Scientist: The target is a ketosteroid isomerase-like protein from an unclassified Rhodanobacter.

Target sequence: MKFSAFNRHDAAAIENLYASDAILRSPDYPELLGNSKIADTYRWIFDAIPDAKDSIVTIESAANHVYVQFVLSGHLKDAGNKPISVRIMSVYTIKDHLVVSDSTYYDRKAP

Starting minibinder: DELEQFLAVAVILFTAVADDEEAFELVVRARERIARRLEREARREGRRAARRARRLFRRFERLVERFRRRFREQ

Computed backbone of the complex, before any changes:
């Protein structure tokens, strides 16, 4: 499962969970196309947050969709190791045992 | 094509520090250094890569301004 690979910081394992033509949609940025580009975002996250961890709050599935509410936590290296947590909701669409679509939403933090 | 991934990661990092202006500005400085390095590398690769890098840097700058505006609206 993707969250186990994330918590091991295993971007290659994450890459293999997505289809080669998978699409990641996230806030404020146009879609990323391809499992290798998607895996690269995780490599950059692991570099920025060396102790990055996903903690699942809720996971549900219906038909070929998986709905996951989780928290990304860790310490942000370039902000003096500031502790951070981001509440995230992701909707995965599965085809042939691979993620073909990943729609991800971040909870807004107010200053 | 590291530039698209750079922007996607910037969004989540800025979101993580959106409640702390001092931390946000530290992250912006760190991301700007990386962005400038990527632009220099793109210029060495040719005109097409350089144009794409400039386009993506303008998007990075607009993203930064959008988050800065949120602090001013408090």
């Amino acid at each position: 499962m993707k969250f186990s690979a994330f918590n091991r910081h295993d971007a290659a394992a994450i890459e293999n969970l997505y289809a080669s033509d998978a699409i990641l949609r996230s806030p404020d940025y146009p879609e990323l196309l391809g499992n290798s580009k998607i895996a690269d975002t995780y490599r950059w996250i692991f570099d920025a947050i060396p102790d990055a961890k996903d903690s699942i709050v809720t996971i549900e599935s219906a038909a070929n969709h998986v709905y996951v509410q989780f928290v990304l936590s860790g310490h942000l290296k370039d902000a003096g190791n500031k502790p951070i947590s981001v509440r995230i909701m992701s909707v995965y669409t599965i085809k042939d045992h691979l993620v073909v679509s990943d729609s991800t939403y971040y909870d807004r933090k107010a200053p | 094509d590291e530039l698209e991934q750079f922007l996607a990661v910037a969004v989540i990092l800025f979101t993580a520090v959106a409640d702390d202006e001092e931390a946000f500005e530290l992250v912006v400085r760190a991301r700007e250094r990386i962005a400038r390095r990527l632009e220099r590398e793109a210029r060495r690769e040719g005109r097409r890569a350089a144009r794409r890098a400039r386009r993506l840097f303008r998007r990075f700058e607009r993203l930064v301004e959008r988050f800065r505006r949120r602090f001013r609206e408090q």

Colleague: All structures and binding outcomes here are computed predictions, not assay results.

Scientist: In the first trial, is the binder worse with arginine in place of Thr15 and glutamine in place of Leu26?

Colleague: Yes, it is predicted to bind worse. Thr15, in the binder's first helix, only grazes the target around Val86 and Tyr106, while Leu26, in the second, rests on target Ala79. The variant has no reliable placement, and this trial cannot separate the substitutions.

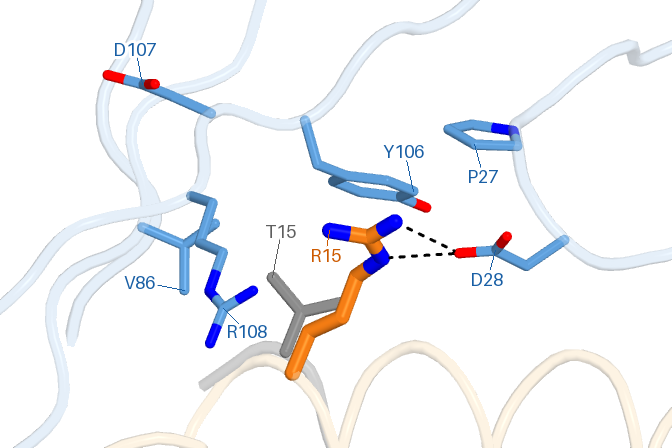
Arginine in place of Thr15 near target Asp28, Val86 and Tyr106, with the old side chain gray, the new one orange and target residues blue. The close-ups each come from a single predicted structure, whose polar contacts are dashed; the text counts only contacts that most of the models share.

Scientist: Would glutamine in place of the binder's Asp20 leave binding unaffected?

Colleague: No, predicted binding drops sharply. Asp20, in the loop after the first helix, forms a salt bridge with target Lys82. Neutral glutamine cannot keep that charge pairing, which may be why no convincing pose emerges.

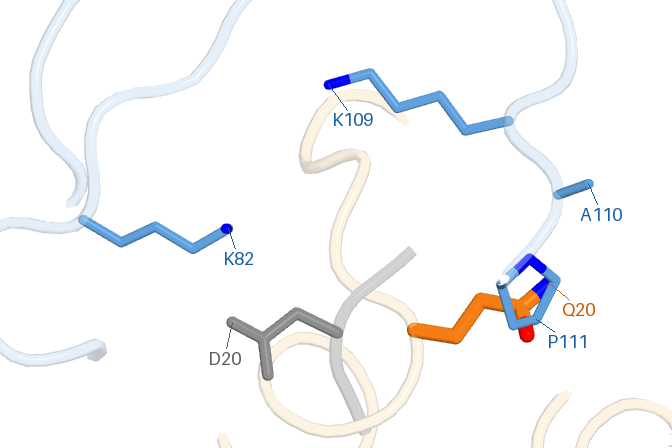
Glutamine in place of Asp20, laid onto the earlier pose, near target Lys82 and Lys109.

Scientist: What happens with arginine in place of Thr15 alone?

Colleague: Predicted binding deteriorates, again without a dependable pose, so this substitution is harmful by itself. A long, positive side chain may fit poorly where threonine sits, close to the target's Arg108 and Lys109.

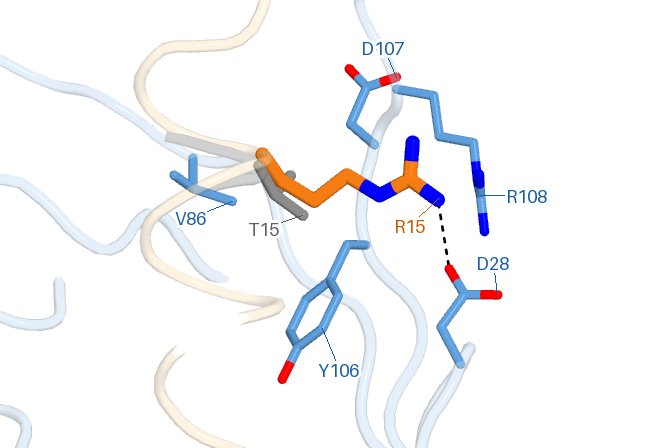
Arginine in place of Thr15 near target Tyr106, Asp107 and Arg108.

Scientist: And arginine in place of Thr15 with leucine in place of Val27: tighter, looser or the same?

Colleague: Looser, by prediction. Val27, in the binder's second helix, lies against target Leu76, but the variant's placement is uncertain. Arginine alone already does harm, so all we learn of leucine is that it offers no rescue.

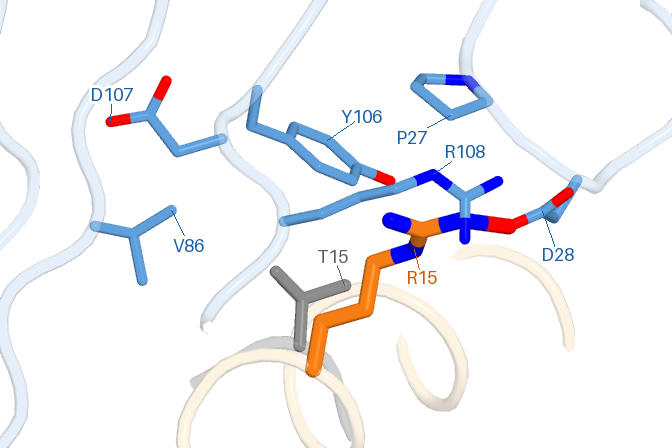
Arginine in place of Thr15 near target Pro27, Asp28 and Val86.

Scientist: Does valine in place of Phe57 make a worse binder?

Colleague: No, predicted binding is about the same. Neither side chain at this position in the third helix keeps any contact with the target. The starting sequence remains the best design so far.

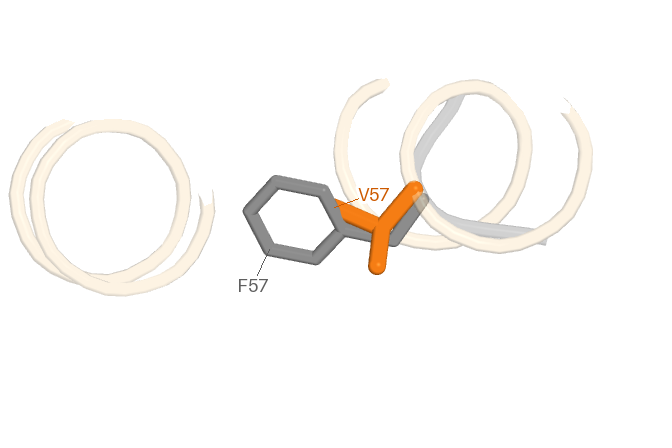
Valine in place of Phe57, with no target residue close enough to draw.

Scientist: Is binding indifferent to arginine in place of Glu2?

Colleague: Essentially, yes, in the prediction. Glu2, at the start of the first helix, leans on target Trp44, and arginine finds no lasting partner. That contact seems dispensable, and the substitution is not kept.

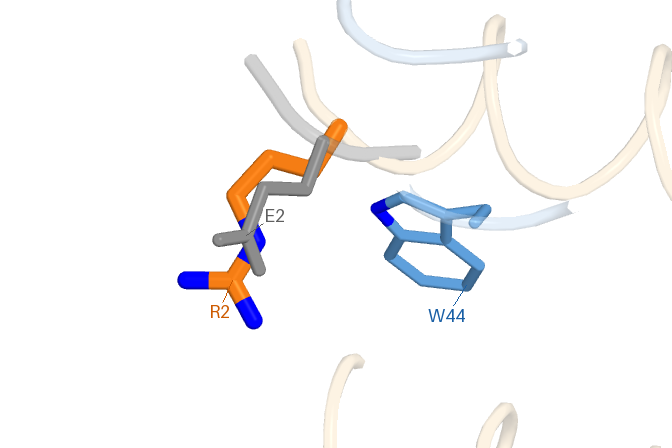
Arginine in place of Glu2 near target Trp44.

Scientist: What follows from proline in place of Gln5 with glutamine in place of Leu26?

Colleague: Predicted binding improves, making this the best design so far. Gln5 touches target Lys37, Asp40 and Thr41 and hydrogen-bonds to Asp40. Proline keeps only the packing against Asp40 and Thr41, while Gln26 still meets target Ala79.

Elsewhere, binder Arg31 gains salt bridges to target Asp47 and Asp78, and binder Leu38 reaches Trp44, though binder Glu2 and Ile12 lose some packing. The binder may sit differently, but neither substitution can be credited from this trial alone.

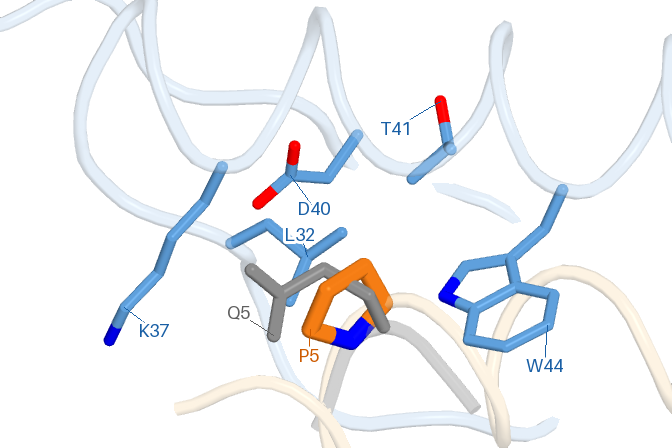
Proline in place of Gln5 near target Lys37, Asp40 and Thr41.

Scientist: What is the verdict on asparagine in place of Ala8?

Colleague: About the same predicted binding, so alanine stays. Ala8, in the first helix, contacts target Tyr29. Asparagine adds Leu32, Thr41 and a hydrogen bond to target Ser26, but binder Arg31 loses both salt bridges. The gains and losses may cancel.

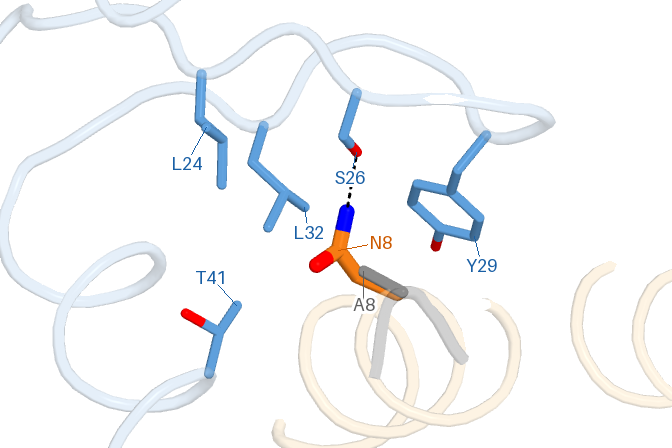
Asparagine in place of Ala8 near target Ser26, Tyr29 and Leu32.

Scientist: Is the binder worse with lysine in place of Val9?

Colleague: Yes, its predicted binding is weaker. Val9 nestles against Thr41, Trp44 and Ile45 on a target helix. Lysine trades Trp44 for Tyr42, and its long, charged side chain probably suits this largely nonpolar patch poorly.

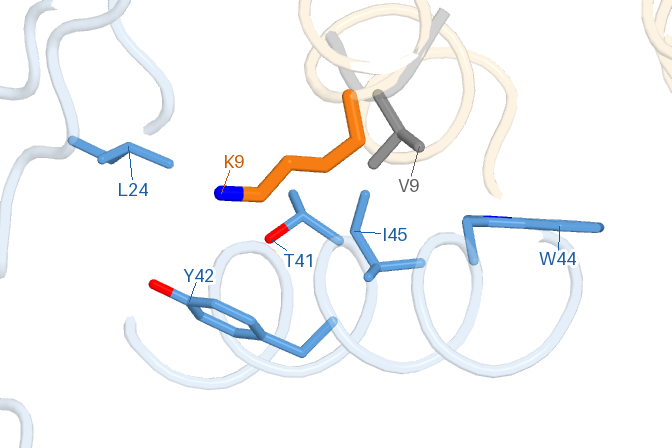
Lysine in place of Val9 near target Thr41, Tyr42, Trp44 and Ile45.

Scientist: Would alanine in place of Val11 leave binding unchanged?

Colleague: No, predicted binding rises, and alanine joins the best design so far. Val11 presses on target Asp28 and Tyr106, whereas alanine only brushes them and Pro27. Less bulk may let the first helix settle more comfortably, though the contacts do not establish that.

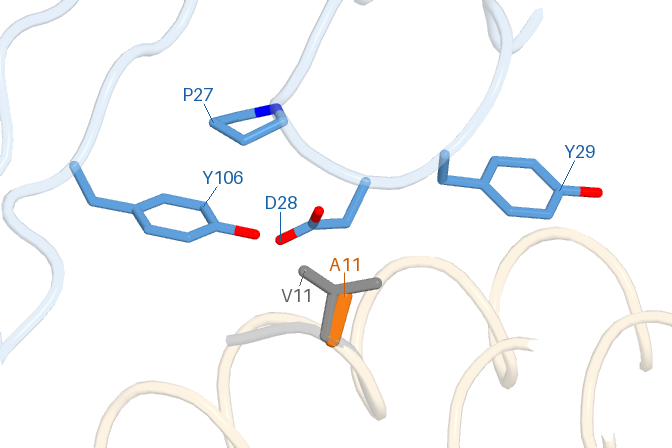
Alanine in place of Val11 near target Pro27, Asp28 and Tyr106.

Scientist: What happens with methionine in place of Leu13 and glycine in place of Asp20?

Colleague: Predicted binding deteriorates greatly, with no trustworthy pose. Binder Leu13 normally covers target Ala48 and Ile49. Glycine, like glutamine earlier, removes the charge that pairs with target Lys82. That could suffice, but methionine's share is unknown.

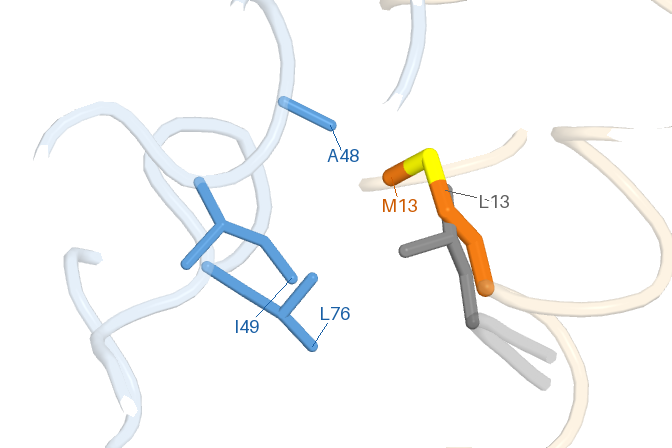
Methionine in place of Leu13 near target Ala48, Ile49 and Leu76.

Scientist: Tighter, looser or the same with valine in place of Leu7?

Colleague: Tighter, the prediction says, and valine is carried forward. Both side chains touch Tyr29 in a target loop. Binder Glu4 now packs against target Lys37, and binder Arg31 reaches Ala48 while nearing the like-charged Lys77. Binder Val9 loses Trp44. The shorter side chain may allow a better overall fit.

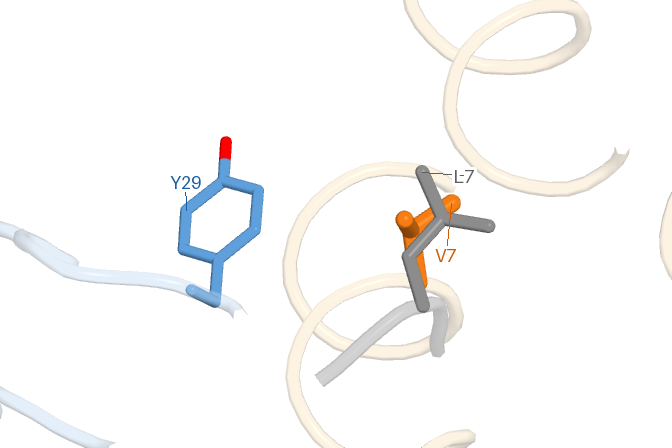
Valine in place of Leu7 beside target Tyr29.

Scientist: Does alanine in place of Arg31 weaken the binder?

Colleague: Yes, it is predicted to bind worse. From the second helix, Arg31 bridges the target's Asp47 and Asp78 and touches Ala48. Alanine holds none of these contacts. The lost charge pairing probably outweighs any relief from repulsion by target Lys77.

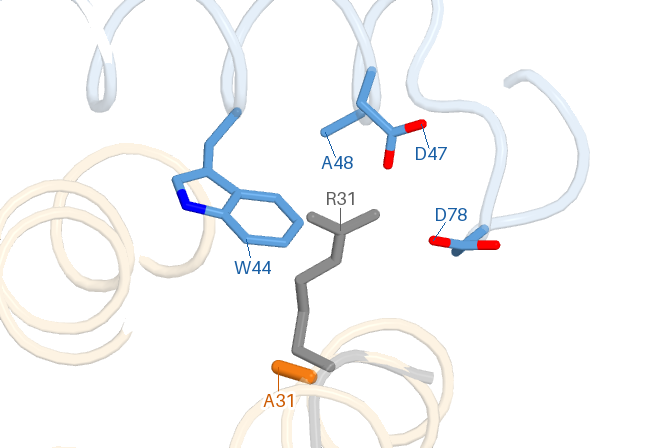
Alanine in place of Arg31 near target Asp47, Ala48 and Asp78.

Scientist: Can glutamine return in place of Pro5 without affecting binding?

Colleague: No, predicted binding falls steeply. Glutamine recovers its contact with target Lys37 and its hydrogen bond to Asp40. However, binder Glu4 loses its hydrogen bond to Tyr29 and its packing on Lys37, and binder Arg31 leaves Ala48. This isolates proline as valuable here, perhaps because its rigid ring shapes the start of the helix.

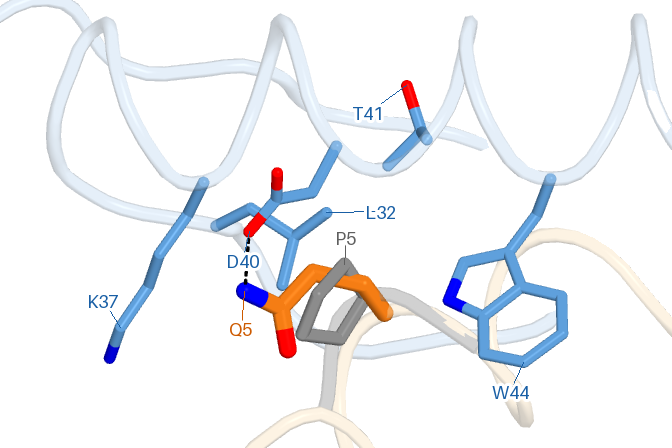
Glutamine in place of Pro5 near target Lys37, Asp40 and Thr41.

Scientist: How does binding respond to glutamine in place of Ala8 with leucine in place of Val9?

Colleague: It is predicted to deteriorate badly. Gln8 keeps alanine's contacts with target Tyr29 and Leu32 and hydrogen-bonds to Ser26. Leu9 keeps Ile45 but swaps Thr41 for Trp44. Binder Glu4 and Arg31 lose the same contacts as in the previous trial. The added bulk may displace the helix, though neither substitution can be singled out.

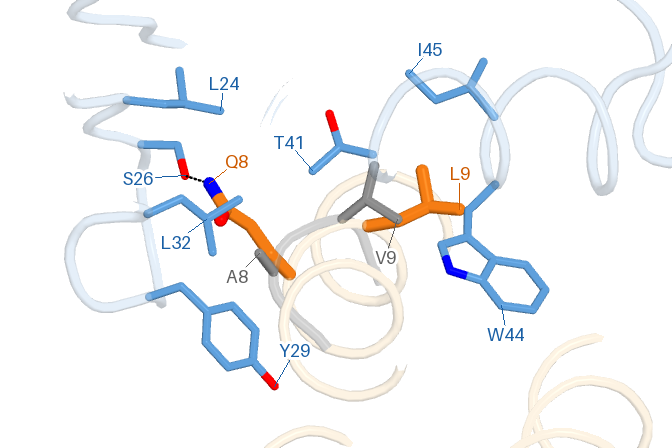
Glutamine in place of Ala8 and leucine in place of Val9 near target Ser26, Tyr29, Trp44 and Ile45.

Scientist: Your verdict on tryptophan in place of Ile12?

Colleague: About the same predicted binding, so it is not adopted. Ile12 lies on Leu72 and Tyr106 in the target's strands, and tryptophan also reaches Ile49 and Val86. New hydrogen bonds appear elsewhere, but binder Ala16 loses target Ile84 and binder Leu63 loses Asp28. There seems to be room for a large ring, without net benefit.

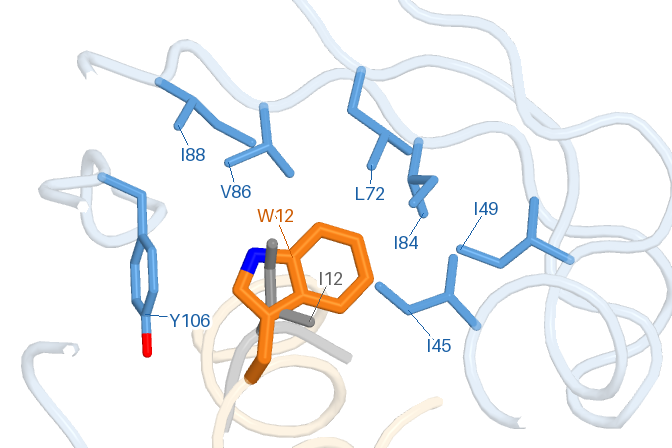
Tryptophan in place of Ile12 near target Ile49, Leu72, Val86 and Tyr106.

Scientist: Is the binder worse with glutamate in place of Phe6?

Colleague: Yes, weaker binding is predicted. Both residues contact target Trp44, but a charged carboxylate is probably a poorer partner for that ring than phenylalanine is. Binder Arg31 also slips off target Ala48.

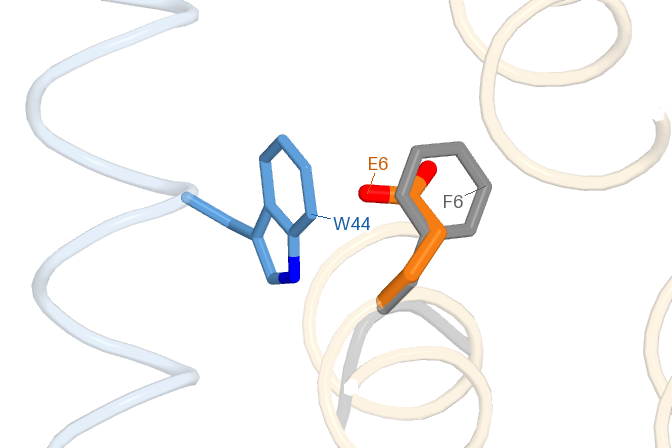
Glutamate in place of Phe6 beside target Trp44.

Scientist: Would phenylalanine in place of Ile12 with leucine in place of Ala16 leave binding unaffected?

Colleague: No, predicted binding rises, and both are kept. Phe12 retains target Leu72 and Tyr106, Leu16 retains Ile84, and each adds Val86. Binder Val9 regains Trp44 and binder Arg59 hydrogen-bonds to Tyr29, while binder Leu13 and Leu63 lose some packing. Fuller coverage of the nonpolar strands plausibly explains the gain, which belongs to the pair.

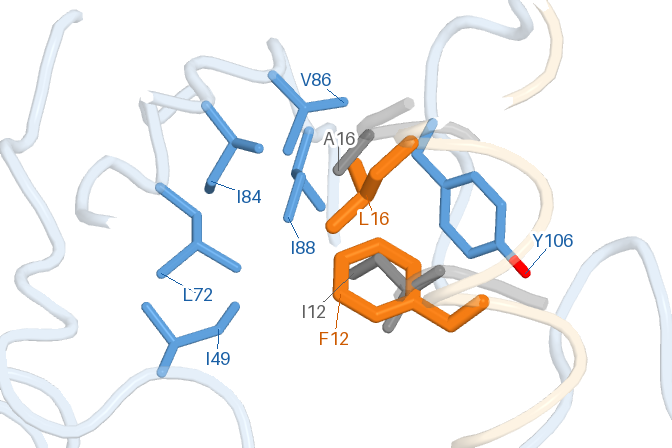
Phenylalanine in place of Ile12 and leucine in place of Ala16 near target Leu72, Ile84, Val86 and Tyr106.

Scientist: Which design is best overall?

Colleague: That one, carrying Pro5, Val7, Ala11, Phe12, Leu16 and Gln26. It is predicted to bind far better than the start, with a confidently modelled interface.

Final sequence: DELEPFVAVAAFLFTLVADDEEAFEQVVRARERIARRLEREARREGRRAARRARRLFRRFERLVERFRRRFREQ

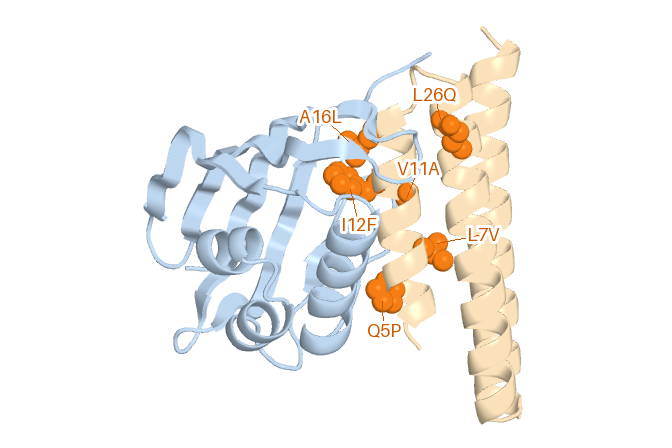
The final complex, with the target pale blue, the binder pale orange and side chains that differ from the start as orange spheres.

Scientist: So what does this target want from a binder?

Colleague: The predictions favor a largely nonpolar first helix with carefully sized side chains. On the binder, that means proline at 5, phenylalanine at 6 against target Trp44, and compact residues at 7, 8, 9 and 11, facing the target's Asp28, Tyr29, Thr41 and Ile45. Larger hydrophobic residues at 12 and 16, taken together, suit the strand surface of Leu72, Ile84, Val86 and Tyr106.

They also favor an acidic residue at binder position 20 for target Lys82, and arginine at 31 for target Asp47 and Asp78. They disfavor removing those charges, or introducing glutamate at 6, lysine at 9, arginine at 15 or extra bulk at 8 and 9 together. An added hydrogen bond does not by itself promise tighter predicted binding, since contacts elsewhere can be lost with it.